User: The target is a response regulator from Marinicauda: MPRSRPTVLVVEDDAIIALDMKSMLEQCGCVVMGPASSIERALTLLESETPDAGVLDINLREERIWPVARALHERGTPFVLASGYSRVEVDPAFQSAPLLSKPVLISDIRRGLARIGILKDGG

The starting minibinder is: GEFERALARAQPLLRSPEGHRSYLAIDREFWAEFVRRVGRLPDPREEFAIAAAALFEFLRQNQ

Structure prediction before any mutation:
């Protein structure tokens, strides 16, 4: 019963797509941490605070999200993954995380966050 | 301002698969041109500037 707004880390390398994601998460009642455009920036943010969840783009420009996913996993912080690819190799350690297809819609966010216990099923 | 209006206008287009791909193709082209011309990866302010320029070009192509 978290009546404070959940804080969600967003990792997305494109600033415009990240702003759109932030807008959708705010419409869902979340506070956005970041958005972070890289693994390094995301990990730096995590040094200061731990979010309630993550929305993580699997493929950043020349990197894969797994160091951030691992950092969240080690903290017990759940997350959803996003990919623009129909066939994407998800690290076996994280195959239980919901996988959203880009472009991500607000309904996808609501469903994904509900599956990880961050939002209630009611919308 | 002008950027906020552009973003609002673009959002429904960006939420379609075709618009999403079209915008990202422009962003990738602009990113590649930056790296080629400047010789290094953009920093966060430069990443935003590249993405914003791509957004305006995307909207121009969709008029």
């Amino acid at each position: 019963m978290p009546r404070s707004r959940p804080t969600v880390l967003v990792v997305e390398d494109d600033a415009i797509i990240a702003l759109d994601m932030k807008s959708m998460l705010e419409q869902c009642g979340c506070v956005v941490m970041g958005p972070a455009s890289s693994i390094e920036r995301a990990l730096t943010l995590l040094e200061s605070e731990t979010p309630d969840a993550g929305v993580l783009d699997i493929n950043l420009r020349e990197e894969r999200i797994w160091p951030v996913a691992r950092a969240l996993h080690e903290r017990g912080t759940p997350f959803v993954l996003a990919s623009g690819y129909s066939r994407v190799e998800v690290d076996p350690a994280f195959q239980s995380a919901p996988l959203l297809s880009k472009p991500v819609l607000i309904s996808d966010i609501r469903r994904g966050l509900a599956r990880i216990g961050i939002l209630k099923d009611g919308g | 301002g002008e950027f906020e209006r552009a973003l609002a206008r673009a959002q429904p287009l960006l939420r379609s698969p075709e618009g999403h791909r079209s915008y990202l193709a422009i962003d990738r082209e602009f990113w590649a041109e930056f790296v080629r011309r400047v010789g290094r990866l953009p920093d966060p302010r430069e990443e935003f500037a590249i993405a914003a320029a791509a957004l305006f070009e995307f909207l121009r192509q969709n008029q």

Where does it sit?

Model: Its three helices cover target Ala15, Ile16, Ile17 and Leu19, a hydrophobic patch bordered by acidic Glu12, Asp13, Asp14 and Asp20. Every structure here, and every gain, loss or tie, is computed rather than measured. Each round mutates the parent, the best binder so far.

User: Before I order valine in place of Arg15 and phenylalanine in place of Pro17, do they hurt binding?

Model: Arg15 forms a salt bridge with target Asp20 and touches Met24 and Leu105; Pro17 meets target Pro103. Predicted binding suffers badly, and no reliable pose emerges. Losing the bridge may contribute, but neither mutation is isolated.

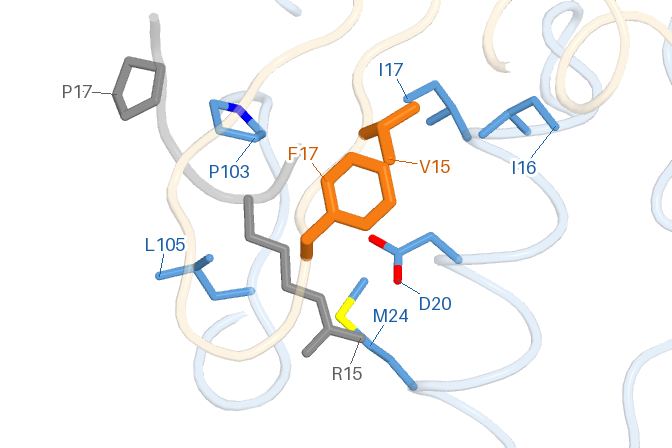
Valine 15 and phenylalanine 17 overlaid on the parent's pose near target Asp20 and Pro103, with old side chains gray, new ones orange and target residues blue. Only one of the repeated predictions is pictured each time, with dashes for its possible hydrogen bonds; only those that persist from model to model count as bonds in the text.

User: With tyrosine in place of Glu47 and phenylalanine in place of Leu55, does binding match, exceed or fall short of the parent's?

Model: Glu47 hydrogen-bonds to target Ser37, and Leu55 rests on target Ile16. Predicted binding falls short. Tyrosine bonds to the backbone of target Asp13 and Asp14, and phenylalanine keeps Ile16. However, binder Pro17 and Pro44 lose their contacts, suggesting that the added bulk shifts the binder.

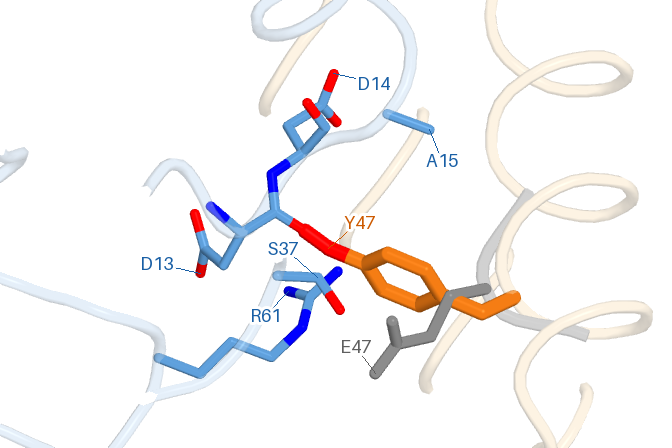
Tyrosine in place of Glu47, near target Asp13, Asp14 and Ser37.

User: Does the binder hold tighter with arginine in place of Gln11 and alanine in place of Tyr23?

Model: Gln11 hydrogen-bonds to target Asp20; Tyr23 bonds to target Asp14 and covers Ile16 and Ile17. The modelled grip loosens greatly, leaving no dependable pose. Removing the ring plausibly leaves a central gap, though arginine may also hurt.

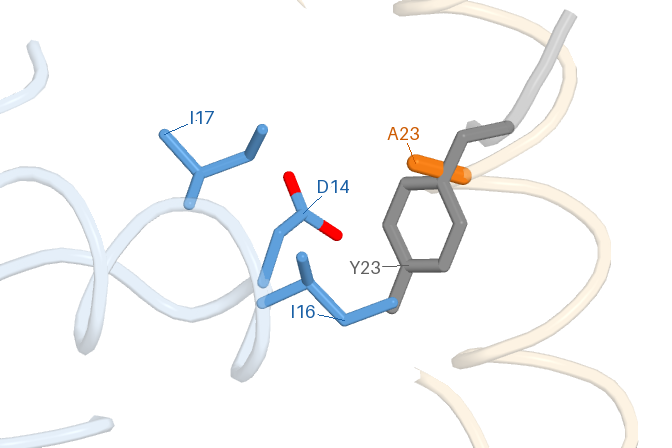
Alanine in place of Tyr23, near target Asp14, Ile16 and Ile17.

User: With phenylalanine in place of Leu7 and arginine in place of Leu24, does binding go down?

Model: Leu7 touches target Leu19, and Leu24 target Asp14. Predicted binding goes up instead, making this the parent. Phenylalanine spans target Ile16, Leu19 and Asp20, while arginine pairs with target Glu12, Asp13 and Asp14 despite nearby Lys102. Binder Ala51 also reaches target Ile16. Either broader packing or charge pairing could explain the gain.

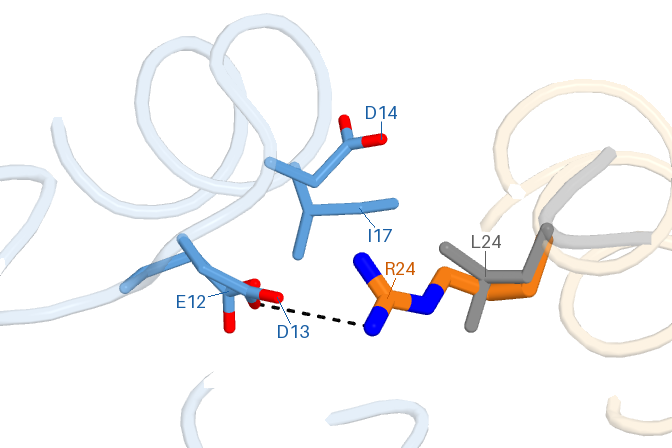
Arginine in place of Leu24, near target Glu12, Asp13 and Asp14.

User: Suppose glutamate stands in place of Arg24 and isoleucine in place of Leu55. Is the binder poorer?

Model: Arg24 pairs with that acidic cluster, and Leu55 touches target Ile16. It is predicted to be far poorer. Glutamate bridges to target Lys102 but probably repels the acids, and isoleucine only grazes Ile16.

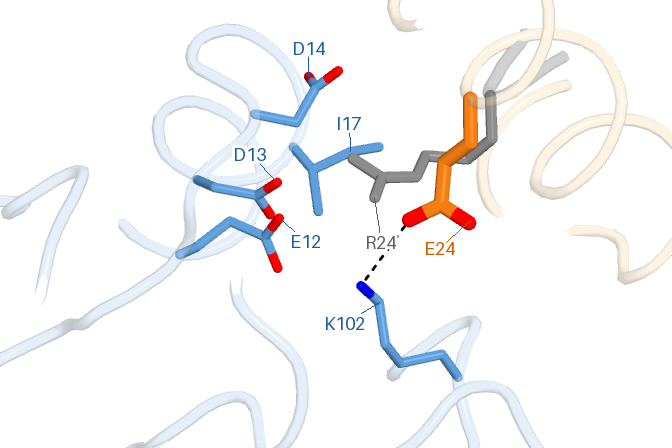
Glutamate in place of Arg24, near target Glu12, Asp13, Asp14 and Lys102.

User: Before I order tyrosine in place of His20 and glutamate in place of Pro44, do they hurt?

Model: His20 lies against target Ile17, Lys102 and Pro103, and Pro44 against target Arg41. They are predicted to help, and both carry forward. Those contacts persist, and tyrosine adds a hydrogen bond to Lys102. That bond may contribute, as may glutamate's negative charge beside Arg41.

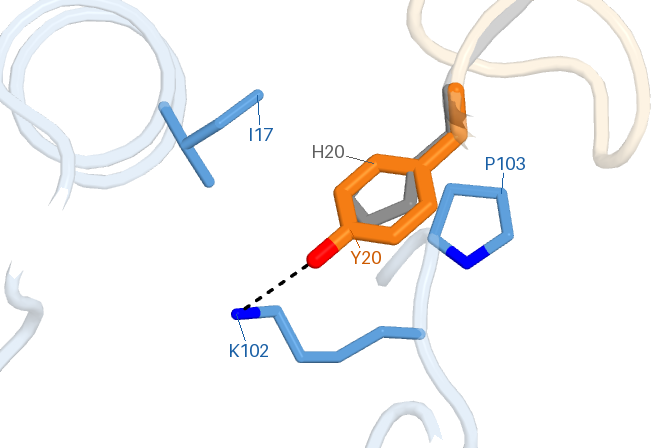
Tyrosine in place of His20, near target Ile17, Lys102 and Pro103.

User: Determine how isoleucine in place of Pro17, with glutamate in place of Tyr20, compares with the parent.

Model: Both old residues touch target Pro103, and Tyr20 also meets target Ile17 and Lys102. Computed binding falls far short, without a trustworthy pose. Glutamate may suit this largely nonpolar spot poorly, or the proline may matter.

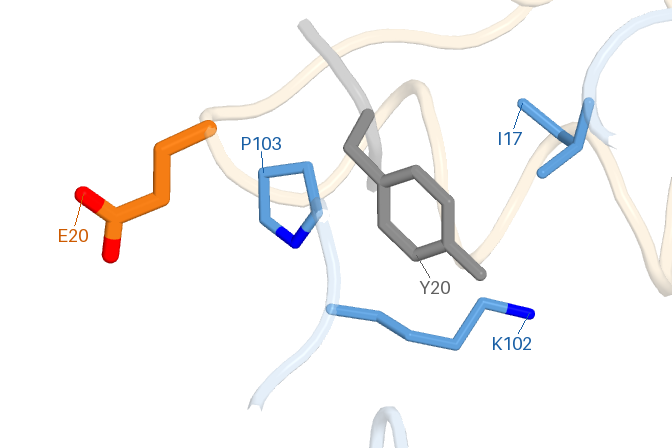
Glutamate in place of Tyr20, overlaid on the parent's pose near target Ile17, Lys102 and Pro103.

User: Is the grip tighter with tryptophan in place of Phe7 and methionine in place of Ser16?

Model: Phe7 covers target Ile16, Leu19 and Asp20; Ser16, in a loop, grazes target Pro103. The predicted grip is far looser. The binder's placement becomes uncertain, so crowding by the larger ring is only a guess.

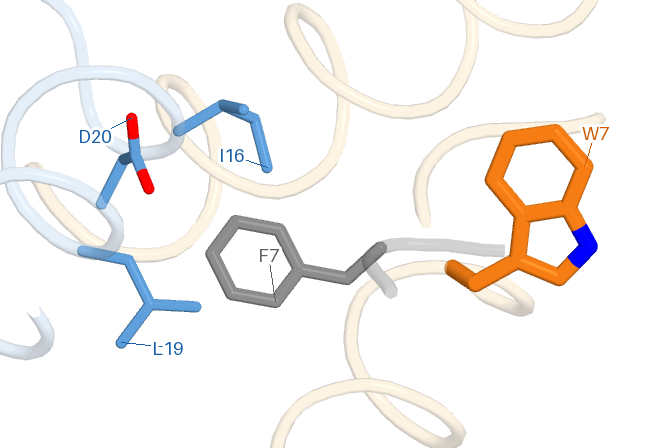
Tryptophan in place of Phe7, overlaid on the parent's pose near target Ile16, Leu19 and Asp20.

User: Does binding go down with tyrosine in place of Trp31?

Model: Trp31 leans on target Arg61. Predicted binding stays about level, and the parent is kept. Tyrosine makes the same contact, so either ring seems adequate.

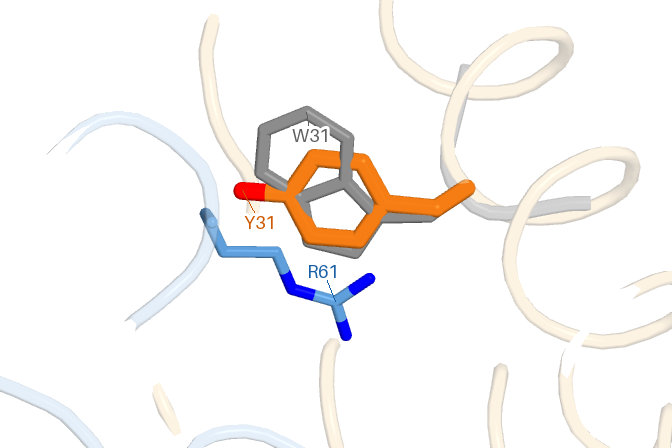
Tyrosine in place of Trp31, near target Arg61.

User: Suppose I put valine in place of Gln11 and alanine in place of Tyr20. Is binding poorer?

Model: Gln11 bonds to target Asp20, and Tyr20 to target Lys102. Modelled binding is much poorer. Valine scarcely reaches Asp20, alanine makes no lasting contact, and binder Arg24 loses its bridge to target Asp14. Both replacements look too short, and neither side chain can hydrogen-bond.

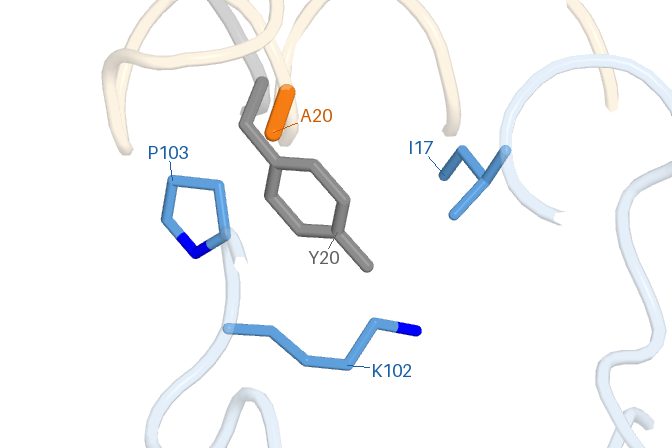
Alanine in place of Tyr20, near target Ile17, Lys102 and Pro103.

User: Before ordering isoleucine in place of Ser16 and valine in place of Asp27, should I expect harm?

Model: Ser16 skims target Pro103; Asp27 bridges to target Arg61 but sits near the like-charged Asp14. Predicted binding suffers greatly, with no settled pose to explain why. Valine's low helix propensity could contribute, as could a bulkier loop.

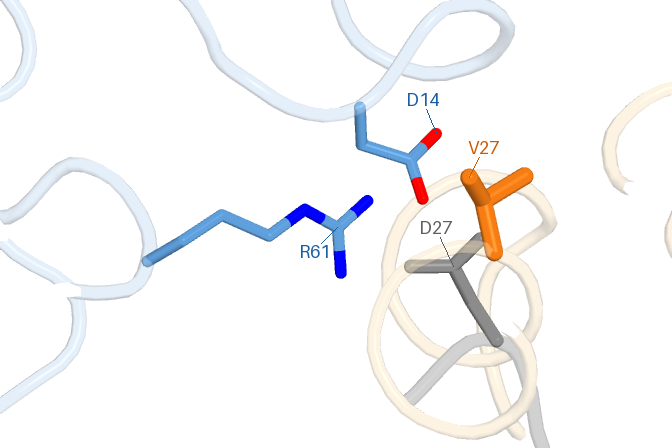
Valine in place of Asp27, overlaid on the parent's pose near target Asp14 and Arg61.

User: Does serine in place of Ala51, with aspartate in place of Leu55, match, exceed or trail the parent?

Model: Both old residues touch target Ile16, and Ala51 also target Ala15. Predicted binding trails by far. Serine bonds to Ala15's backbone, but aspartate puts a charge against hydrophobic Ile16, where shedding its water is probably costly.

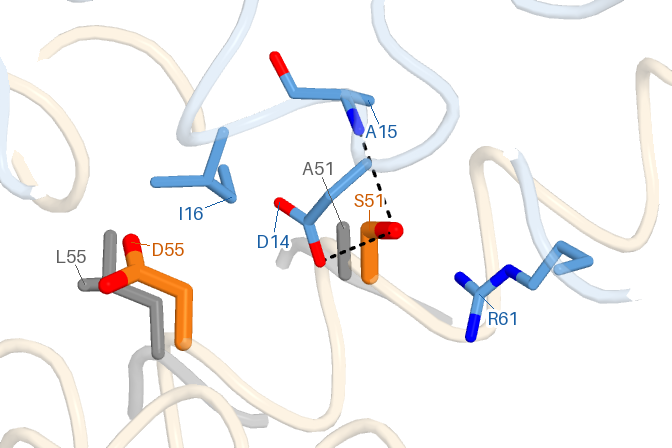
Serine 51 and aspartate 55, near target Ala15 and Ile16.

User: Does it hold tighter with alanine in place of Phe48 and methionine in place of Ala52?

Model: Phe48 rests on target Ala15, and Ala52 brushes target Ile16. The computed grip stays similar, so the parent remains. Both replacements make only glancing contact, suggesting that the Phe48 ring is dispensable.

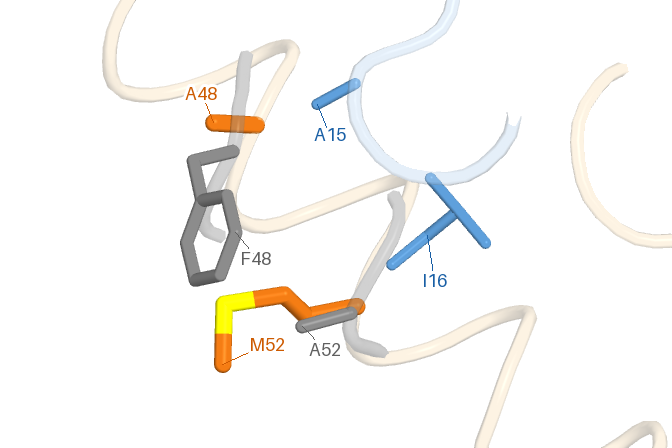
Alanine 48 and methionine 52, near target Ala15 and Ile16.

User: With methionine in place of Tyr23 and tyrosine in place of Arg24, does binding drop?

Model: Tyr23 hydrogen-bonds to target Asp14, and Arg24 bridges to target Asp13 and Asp14. Yes, predicted binding drops. Methionine still covers target Ile16 and Ile17, and tyrosine touches Asp14, but those polar bonds vanish. That loss, or rearranged contacts elsewhere, may be responsible.

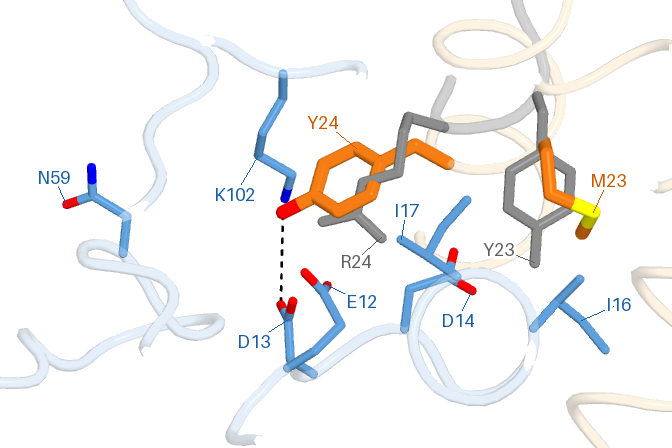
Methionine 23 and tyrosine 24, near target Asp13, Asp14, Ile16 and Ile17.

User: Suppose serine stands in place of Asp27. Is the binder poorer?

Model: Asp27 pairs with target Arg61 while close to target Asp14. The binder is predicted to be better, and becomes the parent. Serine gives up the salt bridge and hydrogen-bonds to Asp14. Turning repulsion into a bond apparently outweighs that loss.

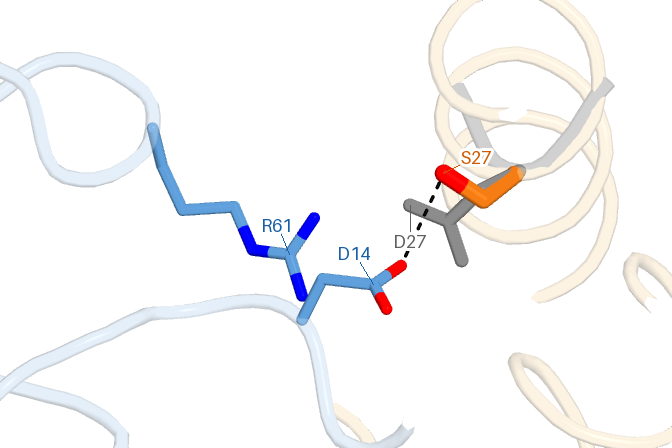
Serine in place of Asp27, near target Asp14 and Arg61.

User: Before I order phenylalanine in place of Ser16 and tyrosine in place of Glu47, do they hurt?

Model: Ser16 grazes target Pro103; Glu47 bonds to target Ser37 and now bridges to Arg41. Yes, predicted binding suffers. Phenylalanine hardly engages, while tyrosine trades those bonds for ones to the backbone of target Glu12 and Ala15. Both Tyr47 variants fare worse, hinting that glutamate fits better, though neither isolates it.

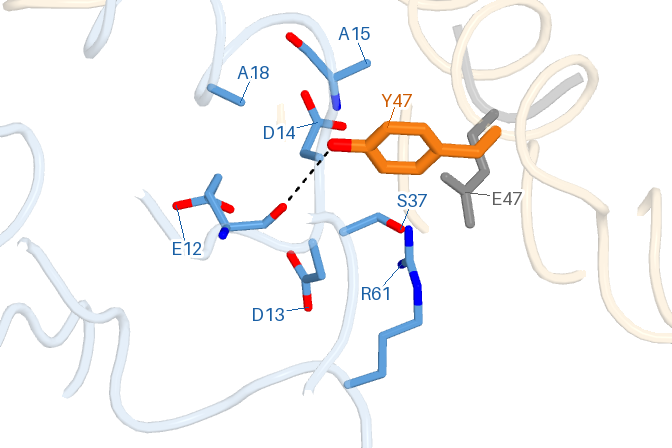
Tyrosine in place of Glu47, near target Glu12, Ala15 and Ser37.

User: Determine how histidine in place of Tyr20, with leucine in place of Arg24, compares with the parent.

Model: Tyr20 bonds to target Lys102, and Arg24 to the target's acidic cluster. Predicted binding is about retained, and the parent stays. Both restored starting residues still pack but lack those bonds. The earlier gains may therefore owe more to binder Phe7 and Glu44 than the bonds suggest.

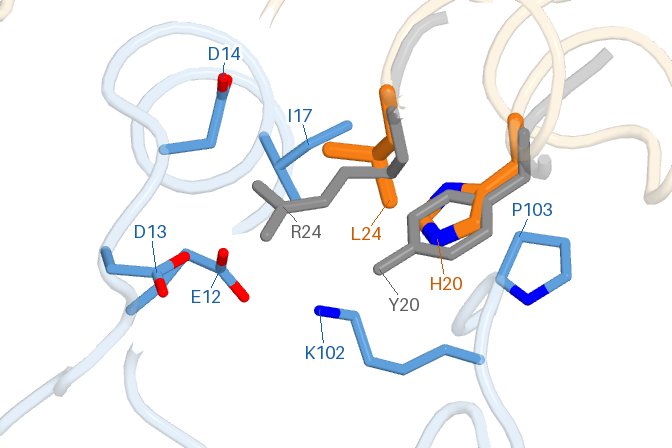
Histidine 20 and leucine 24, near target Asp14, Ile17 and Lys102.

User: Which design is best overall?

Model: With Phe7, Tyr20, Arg24, Ser27 and Glu44, this one has a confidently modelled interface and is predicted to bind far better than the start: GEFERAFARAQPLLRSPEGYRSYRAISREFWAEFVRRVGRLPDEREEFAIAAAALFEFLRQNQ

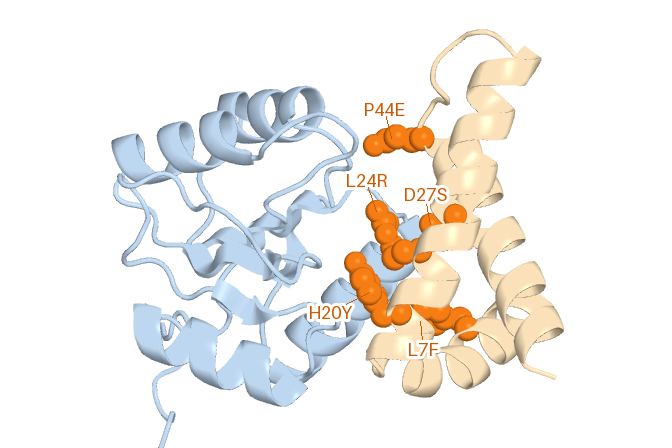
The final complex, with the target pale blue, the binder pale orange and side chains changed from the start as orange spheres.

User: What does this target want from a binder?

Model: The predictions favor hydrophobic cover over target Ala15, Ile16, Ile17 and Leu19, supplied by binder Phe3, Phe7, Tyr23, Ala51 and Leu55. They also favor keeping binder Gln11 and Arg15 opposite target Asp20, Pro17 and a ring at 20 against target Pro103, and glutamates at 44 and 47 near target Arg41. The clearest single lesson is a small, neutral hydrogen-bond donor at binder position 27, facing target Asp14.

Binder position 24 appears to accept arginine or leucine, 31 takes tryptophan or tyrosine, and 48 seems tolerant. The predictions disfavor acids at 20, 24, 27 and 55, alanine at 20 or 23, tryptophan at 7 and tyrosine at 47. Most of this rests on paired mutations, so each residue's share remains uncertain.